The starting design is a 68-residue, four-helix minibinder set against a bacterial DUF7689 domain-containing protein. Every structure and binding effect here is computed, not measured.

Target sequence: MPARLESLFSNLKQANYKITSEESRWYNCTAFAAGETHRWWWPIGAYWPEQAPRHETIESFILAFRALGYAPCDDGALEVGYEKVAIYADESGVPTHMARQLPSGMWTSKCGSLQDIEHETSEALAGFGPSAYGVVVRFLKRSMQK

Starting design: NPEEREEYQKEVMNRLADRFDELRDRYEAGPSEEIKEEIREVLRGLSEEERHIMRAGGLIETAKLILN

Backbone model:
């Protein structure tokens, strides 16, 4: 029987992801992409950096992650000396998810109230319709910190 | 103040998530239109603030799976 995540996300297959946490409500996808597991990040109703407007827009997410040193970049390819995050949006352009790139070039995501996963590509959670987060609309990168 | 608002938001999210987790577990144990209708009633009863909190916590995605 496929795992609950595979029934939710049509592009997840047993071979292209692994579960790396328990289910949790202590943090959400945006906080996890920011490297935090102790609170939620969201423009409305949660923590959000002061420099970003409290709107559920891609531009607000870009501004919020600028506070962490991120800037837009062209793609999710692994670049030496950089780390990346991806912003997903639905067909209406509303932000739905964020993923964080690992040093291996794989991605990690918090899937709502479910688990953290590591997934081979950002596209593993992408697609339109109820079985995906939409598409990746932005990649952001920053210099790696020691 | 920000600390009191954060505590309130956590309380609201936990209450909503508990309700959804209970409905999800019941649905997985015995699928029925009655349980789907209970989920729809929870979604219909959300205030605007509660709907934002549910989106922030990813509960909308879980509801989509069950209602499809």
């Amino acid at each position: 029987m496929p795992a609950r995540l595979e029934s939710l996300f049509s592009n997840l297959k047993q071979a292209n992801y692994k579960i790396t946490s328990e289910e949790s409500r202590w943090y959400n996808c945006t906080a996890f992409a920011a490297g935090e597991t102790h609170r939620w990040w969201w423009p409305i109703g949660a923590y959000w950096p002061e420099q970003a407007p409290r709107h559920e827009t891609i531009e607000s997410f870009i501004l919020a992650f600028r506070a962490l040193g991120y800037a837009p970049c062209d793609d999710g390819a692994l670049e030496v000396g950089y780390e990346k995050v991806a912003i997903y949006a639905d067909e209406s352009g509303v932000p739905t998810h964020m993923a964080r790139q690992l040093p291996s070039g794989m991605w990690t995501s918090k899937c709502g109230s479910l688990q953290d996963i590591e997934h081979e590509t950002s596209e593993a959670l992408a697609g339109f319709g109820p079985s995906a987060y939409g598409v990746v609309v932005r990649f952001l990168k920053r210099s790696m910190q020691k | 103040n920000p600390e009191e608002r954060e505590e309130y938001q956590k309380e609201v999210m936990n209450r909503l998530a508990d309700r959804f987790d209970e409905l999800r577990d019941r649905y997985e144990a015995g699928p029925s239109e009655e349980i789907k209708e209970e989920i729809r009633e929870v979604l219909r009863g959300l205030s605007e603030e509660e709907r934002h909190i549910m989106r922030a916590g990813g509960l909308i995605e879980t509801a989509k799976l069950i209602l499809n």

The binder meets a surface made mostly of loops. Its first helix runs past the target's Gly45, Trp40, Arg25 and Arg4, forming salt bridges with the arginines. Its third helix rests on the target's Trp40, Trp42 and Ile44, and its fourth reaches the target's Leu8 and Tyr133.

Q: What happens when the binder gets aspartate in place of Asn14 and alanine in place of Arg55?

A: The pair is predicted to improve binding and is carried forward. Asn14 only grazes the target's Arg25, whereas aspartate forms a salt bridge with it. Ala55 still lies against the target's Trp42 but gives up the bridge to its Glu56. The new charge pair may outweigh the lost one, though neither swap is tested alone.

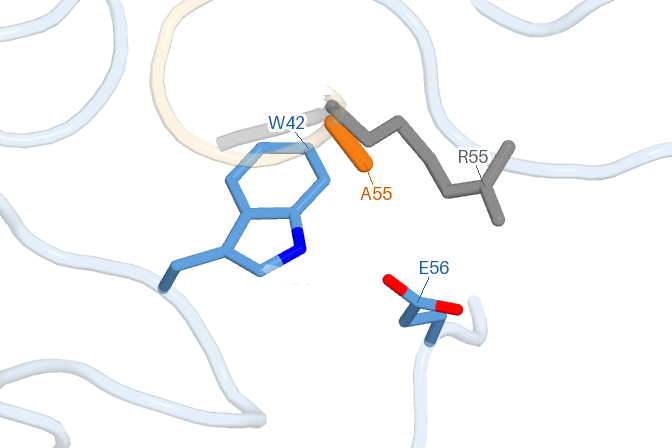
Alanine in place of Arg55 near the target's Trp42 and Glu56, with the old side chain gray, the new one orange and target residues blue. Each close-up shows one of several predicted models, with close polar atoms joined by dashes; the text goes by what most predictions agree on, which may be fewer bonds.

Q: What about arginine in place of Ala56, with valine in place of Leu59?

A: This is predicted to impair binding severely, and is dropped. The binder's Ala56 nestles against the target's Trp40 and Trp42, its backbone hydrogen-bonded to the target's Asn28, while Leu59 hardly reaches the target's Ser113. The variant has no reliable placement, perhaps because arginine cannot fit where a methyl group sits.

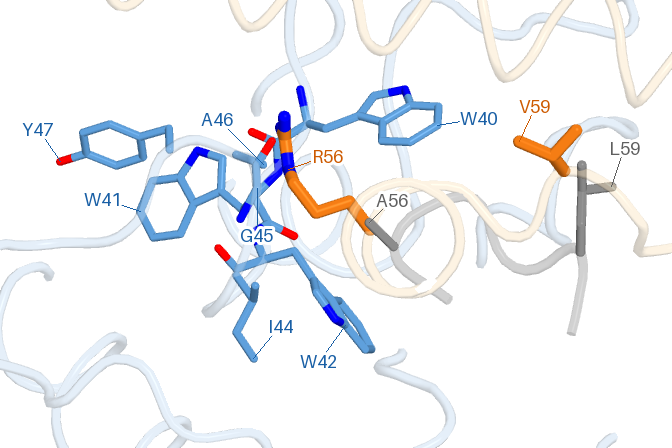
Arginine in place of Ala56 and valine in place of Leu59, laid onto the earlier pose near the target's Trp40 and Trp42.

Q: Does methionine in place of Arg5 matter?

A: Predicted binding is essentially unchanged, so the swap is not kept. Arg5 merely brushes the target's Gly45, and methionine finds no lasting contact.

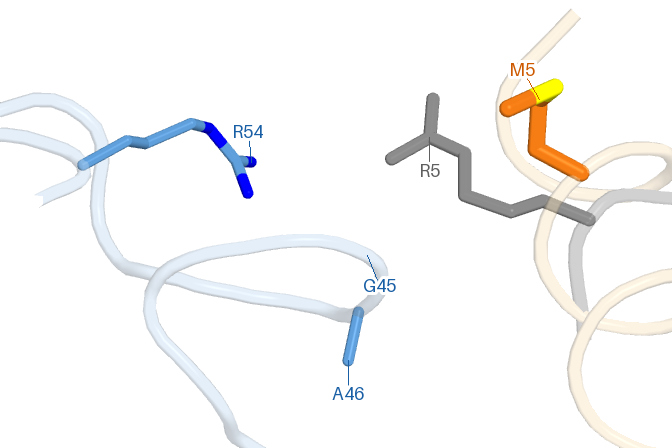
Methionine in place of Arg5, near the target's Gly45 and Ala46.

Q: Suppose we put valine in place of Ala56 and proline in place of Leu59?

A: The swaps are predicted to impair binding greatly and are discarded. No dependable pose emerges. Even valine's branch may crowd the target's tryptophans, but proline could also distort the start of the binder's fourth helix.

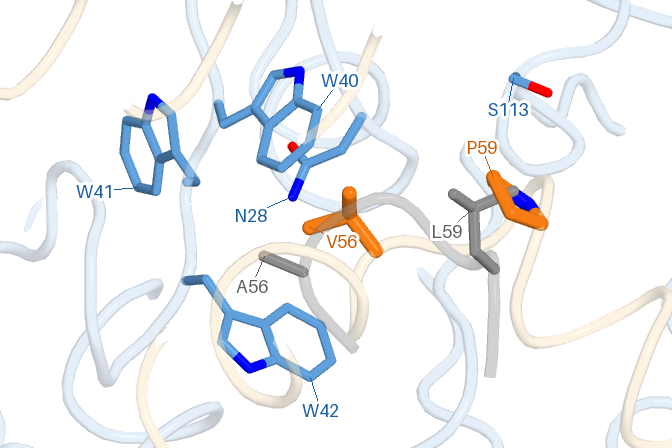
Valine in place of Ala56 and proline in place of Leu59, laid onto the earlier pose by the target's Trp40, Trp42 and Ser113.

Q: How does the binder fare with tryptophan in place of Ala17, leucine in place of Ala56 and isoleucine in place of Leu65?

A: Together they are predicted to impair binding sharply, and none stays. Beforehand, Ala17 touches the target's Arg25, and Leu65 sits among its Leu8, Phe9, Ser131 and Ala132. Afterward the pose is uncertain. Either enlarged alanine site could be overfilled.

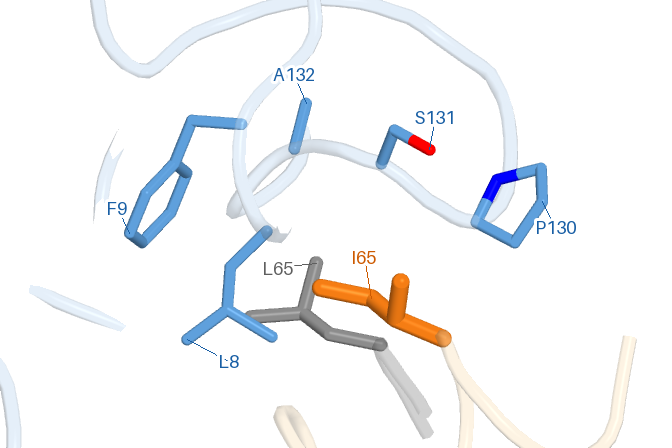
Isoleucine in place of Leu65, laid onto the earlier pose beside the target's Leu8 and Phe9.

Q: And methionine in place of Glu28, leucine in place of Ala56 and threonine in place of Leu65?

A: This set is also predicted to impair binding heavily, and is left behind. The binder's Glu28 has no stable contact to lose at this stage, and threonine offers less nonpolar surface than Leu65. The variant cannot be placed with confidence, and a larger residue 56 is again a suspect.

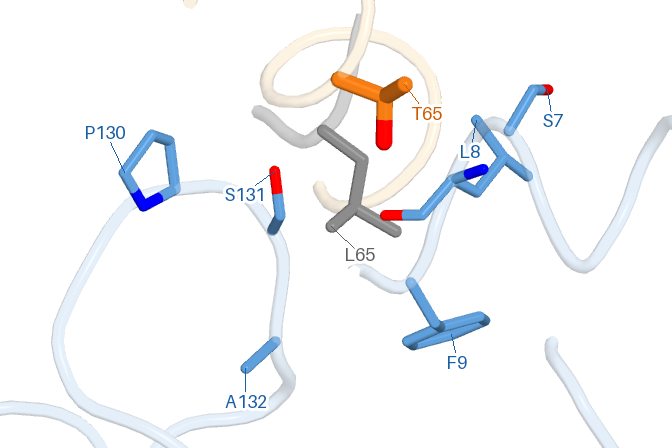
Threonine in place of Leu65, laid onto the earlier pose near the target's Leu8, Phe9 and Ala132.

Q: What does asparagine in place of His52 do?

A: On its own it is predicted to improve binding, giving a new best design so far. Both side chains lie against the target's Ile44. The binder's Arg51 gains a salt bridge to the target's Glu56, while Ala55 eases off the target's Trp42. The smaller amide may let this helix settle more comfortably.

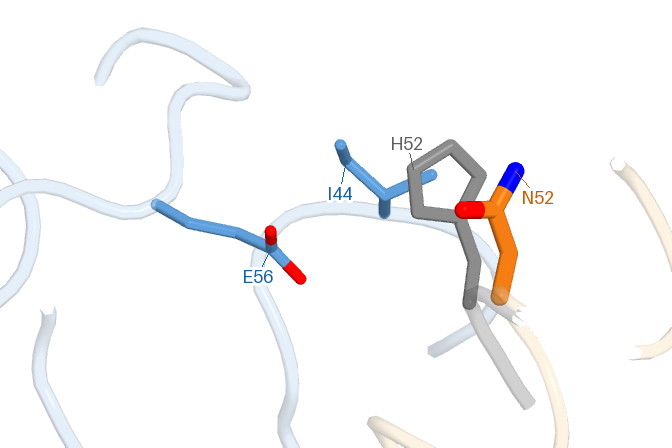
Asparagine in place of His52, with the target's Ile44 and Glu56.

Q: What follows from glutamate in place of Arg24 and glutamine in place of Ala56?

A: They are predicted to impair binding drastically and are set aside. Arg24 lies against the target's Arg4, so an acid might seem a good match, but no trustworthy pose results. Charged, nonpolar and neutral polar replacements for Ala56 have now fared alike. That suggests a size limit, although each came with other swaps.

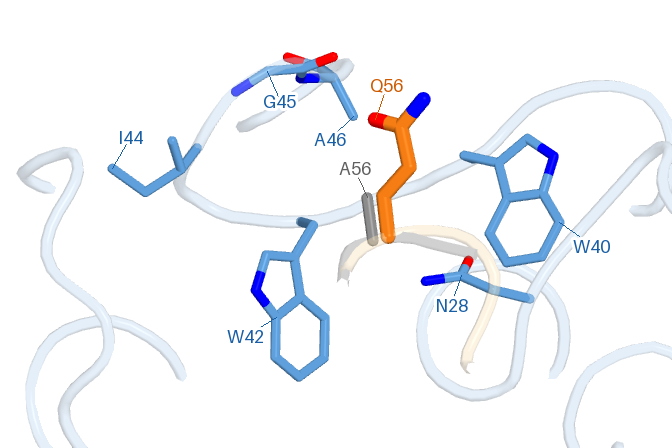
Glutamine in place of Ala56, near the target's Asn28, Trp40 and Trp42.

Q: What if we put glutamine in place of Tyr27 and arginine in place of Ala55?

A: This round is predicted to improve binding, and both swaps stay. The restored Arg55 takes over from Arg51 in bridging to the target's Glu56, while residue 27 has no persistent target contact either way. The binder also shifts: its Gly58 forms a backbone hydrogen bond with the target's Ser113, its Glu61 meets the target's Leu8 and Cys111, and its Leu65 leaves the target's Phe9. The gain may belong to this whole rearrangement.

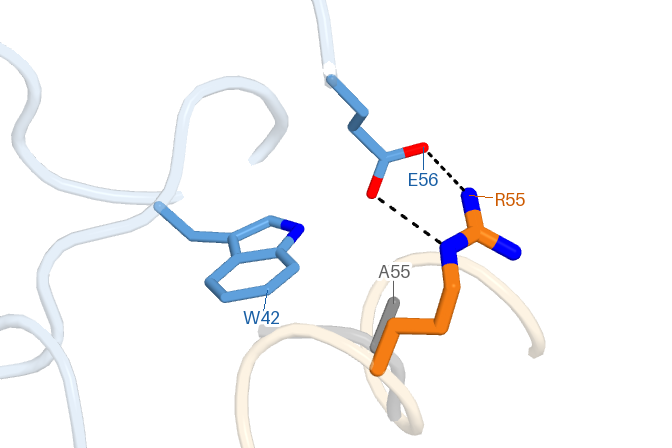
Arginine in place of Ala55, beside the target's Trp42 and Glu56.

Q: Now take glutamine in place of Arg24, glutamate in place of Arg55, isoleucine in place of Glu61 and glutamine in place of Leu65. What happens?

A: The combination is predicted to impair binding badly and is not kept. Gln24 hydrogen-bonds to the target's Arg4 but lacks the arginine's bridge to its Glu23. Glu55 sets a like charge beside the target's Glu56. Ile61 moves onto the target's Phe9 and cannot make glutamate's hydrogen bonds to its Gly112 and Tyr133. Gln65 retains the target's Leu8 but loses its Arg4. Any of these could contribute.

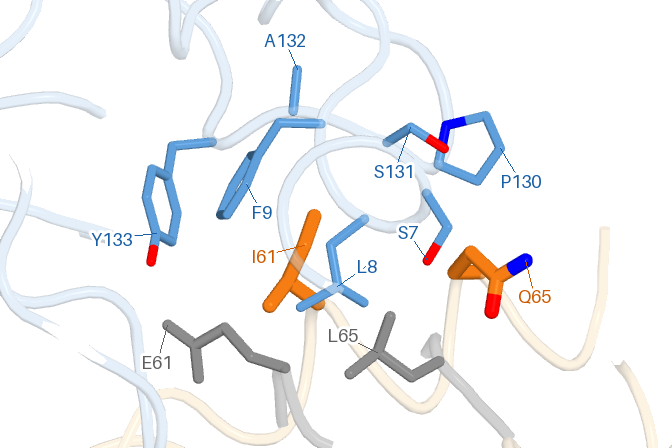
Isoleucine in place of Glu61 and glutamine in place of Leu65, near the target's Leu8, Phe9 and Tyr133.

Q: How about glutamine in place of Lys10, phenylalanine in place of Met13 and threonine in place of Asp21?

A: These are predicted to improve binding, and the variant becomes the best design so far. Met13 rests on the target's Trp40, but phenylalanine reaches its Arg25 too, a flat ring plausibly suiting both neighbours. The binder's Gly58 adds hydrogen bonding to the target's Ser113. Thr21 surrenders a salt bridge to Arg25, and residue 10 stays out of steady contact.

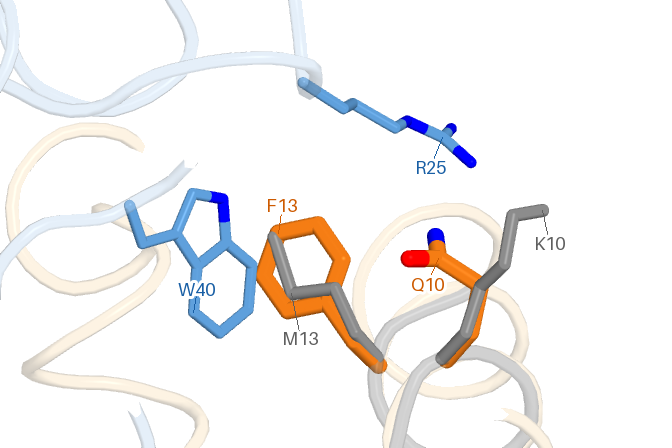
Phenylalanine in place of Met13 and glutamine in place of Lys10, with the target's Arg25 and Trp40.

Q: What comes of tyrosine in place of Asp14, lysine in place of Glu61 and methionine in place of Leu65?

A: The trio is predicted to impair binding by a wide margin, so it goes no further. Tyr14 trades a salt bridge for packing against the target's Arg25 and Trp26. Lys61 bonds to the backbone of the target's Ala132, abandoning glutamate's hydrogen bonds, and Met65 slides toward the target's Phe9. The binder's Gly58 also lets go of the target's Ser113. The new contacts apparently cannot repay those polar losses.

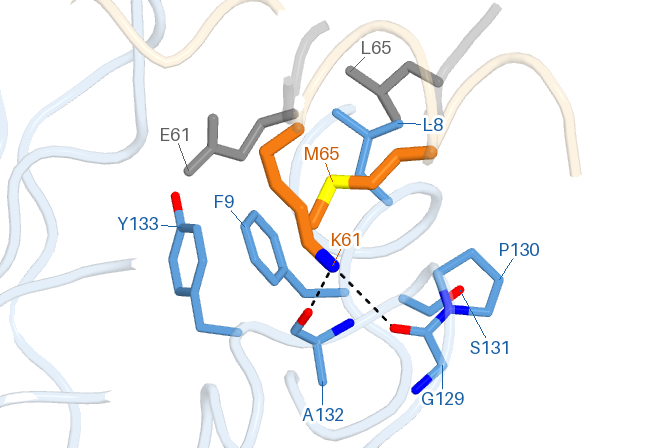
Lysine in place of Glu61 and methionine in place of Leu65, with the old binder laid onto the new pose by the target's Leu8, Ala132 and Tyr133.

Q: And with glutamine in place of Pro2, methionine in place of Arg5, asparagine in place of Gln9 and alanine in place of Ile39?

A: The group is predicted to improve binding and is adopted. The start of the first helix, previously scarcely engaged, now holds a target loop. Gln2 and Asn9 hydrogen-bond to the backbone of the target's Ala46 and Gly45, respectively, with Met5 and Glu6 packing alongside. Amides suit such exposed backbone. Residue 39 remains off the interface. Methionine alone made no clear difference earlier, so any benefit from it probably depends on its surroundings.

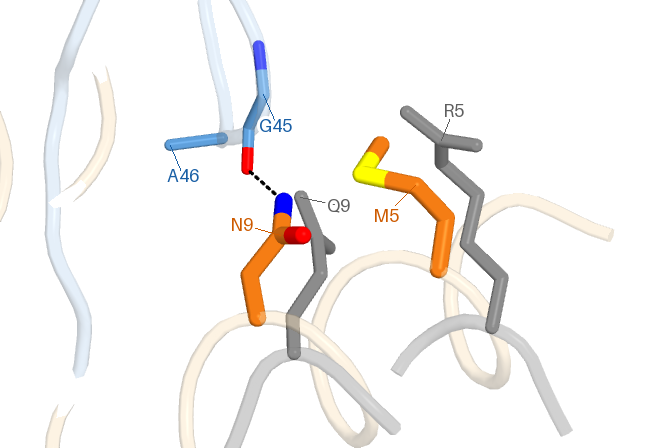
Asparagine in place of Gln9 and methionine in place of Arg5, near the target's Gly45 and Ala46.

Q: What is the effect of aspartate in place of Arg24?

A: By itself it is predicted to impair binding, so arginine stays. Aspartate turns a like-charge encounter with the target's Arg4 into a salt bridge. But it forfeits arginine's packing on that residue and its bridge to the target's Glu23, and the binder's Phe13 and Lys64 lose contacts farther away. The long side chain seems worth its nearby repulsion.

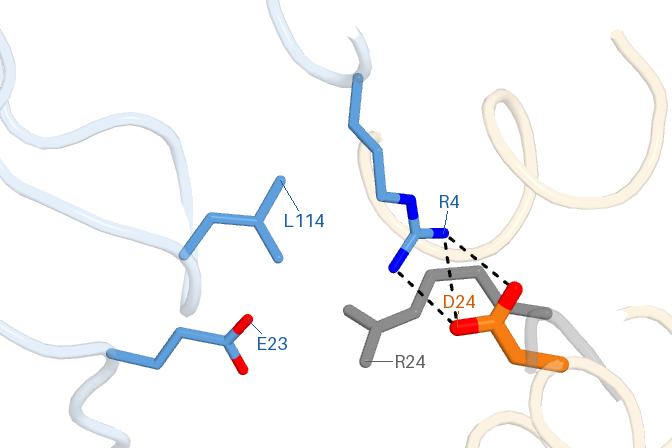
Aspartate in place of Arg24, with the target's Arg4, Glu23 and Leu114.

Q: What about isoleucine in place of Phe13 and asparagine in place of Gly58?

A: These are predicted to impair binding severely, and neither is retained. Phe13 spans the target's Arg25, Trp40 and Ser113, and Gly58 bonds to that serine through its backbone. The variant has no convincing pose. Losing the ring, or adding a side chain at such a close approach, could explain it.

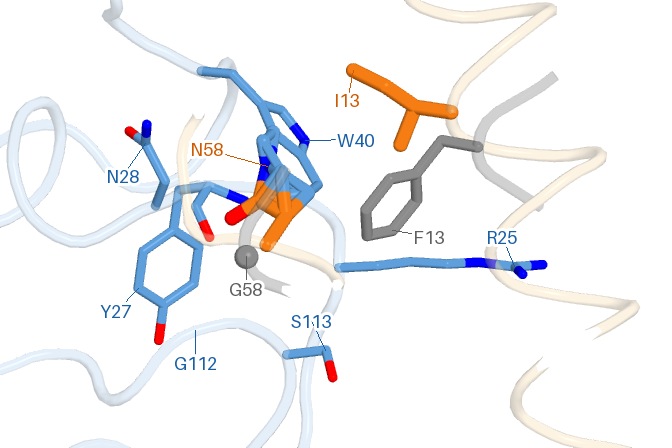
Asparagine in place of Gly58 and isoleucine in place of Phe13, near the target's Arg25, Trp40 and Ser113.

Q: Suppose we use tyrosine in place of Phe13 and serine in place of Asn52?

A: The pair is predicted to impair binding greatly and is dropped. Tyr13 keeps the target's Arg25 and Trp40 but loses its Ser113. Asn52 by now hydrogen-bonds to the target's Trp42 and Ile44 backbone, whereas the shorter serine bonds to its Glu56. The binder's Met5, Glu6 and Asp14 also lose contacts, suggesting that small changes here unseat the first helix.

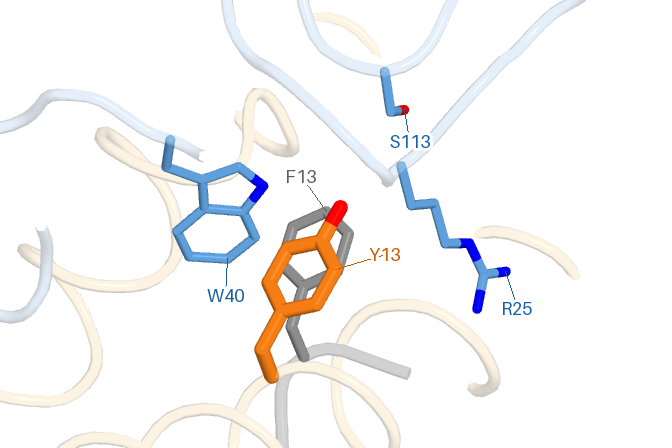
Tyrosine in place of Phe13, with the target's Arg25, Trp40 and Ser113.

Q: What happens with arginine in place of Glu28 and tyrosine in place of Leu65?

A: They are predicted to impair binding sharply and are discarded. The binder's Glu28, now bridged to the target's Arg4, becomes a like charge that only skims the target's Ala3 and Ser7. Tyr65 keeps the target's Leu8 but exchanges its Arg4 for Ser7. The binder's Asp25 picks up a bridge to Arg4, yet Arg24 loses its own, and Met5 and Glu6 come away. Charge reversal and added bulk may both play a part.

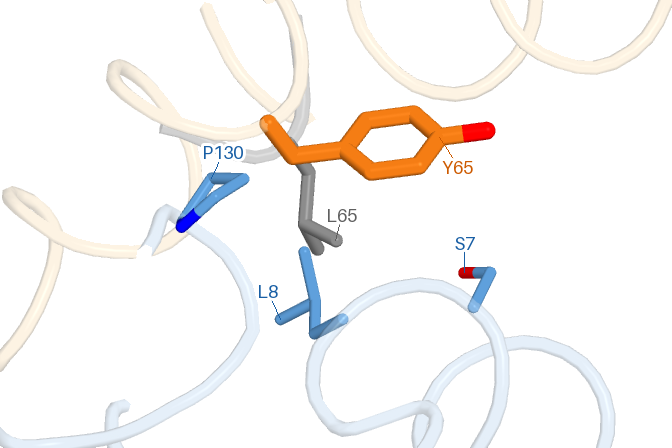
Tyrosine in place of Leu65, with the old binder laid onto the new pose near the target's Ser7, Leu8 and Pro130.

The best design overall comes from the round that introduces Gln2, Met5, Asn9 and Ala39. It also carries Gln10, Phe13, Asp14, Thr21, Gln27 and Asn52, with Arg55 restored. It is predicted to bind far better than the start, and its interface is modelled with confidence.

Final design: NQEEMEEYNQEVFDRLADRFTELRDRQEAGPSEEIKEEAREVLRGLSEEERNIMRAGGLIETAKLILN

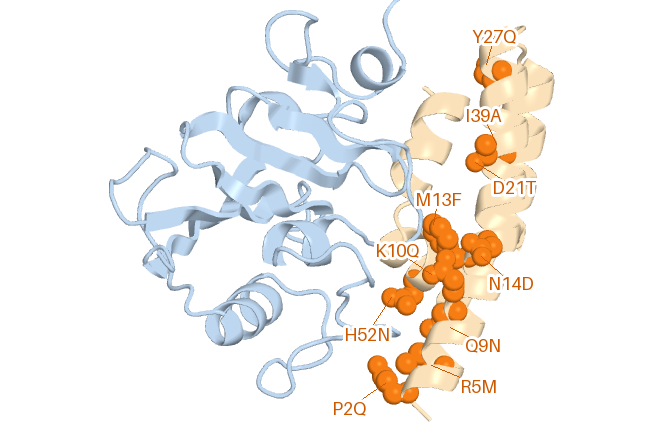
The whole final complex, with the target pale blue, the binder pale orange and side chains that differ from the start as orange spheres.

So what does this target want? At the centre, the predictions favor a binder with tiny residues at its closest approaches: Ala56 against the target's Trp40 and Trp42, and Gly58 beside its Ser113. They favor phenylalanine at binder position 13, between the target's Arg25 and Trp40, and amides at positions 2, 9 and 52 to meet the target's exposed loop backbone.

Around that centre, they favor acids at binder positions 14 and 18 for the target's Arg25, and at 28 for its Arg4, with arginines at 24 and 55 for its Glu23 and Glu56. On the fourth helix, they favor Glu61 for hydrogen bonds to the target's Gly112 and Tyr133, and Lys64 and Leu65 against its Leu8.

Most of these preferences are inferred from grouped swaps, with Asn52 and Arg24 supported by single ones. The predictions argue against enlarging position 56, trading polar anchors for packing, and reversing a charge on the evidence of just one neighbour.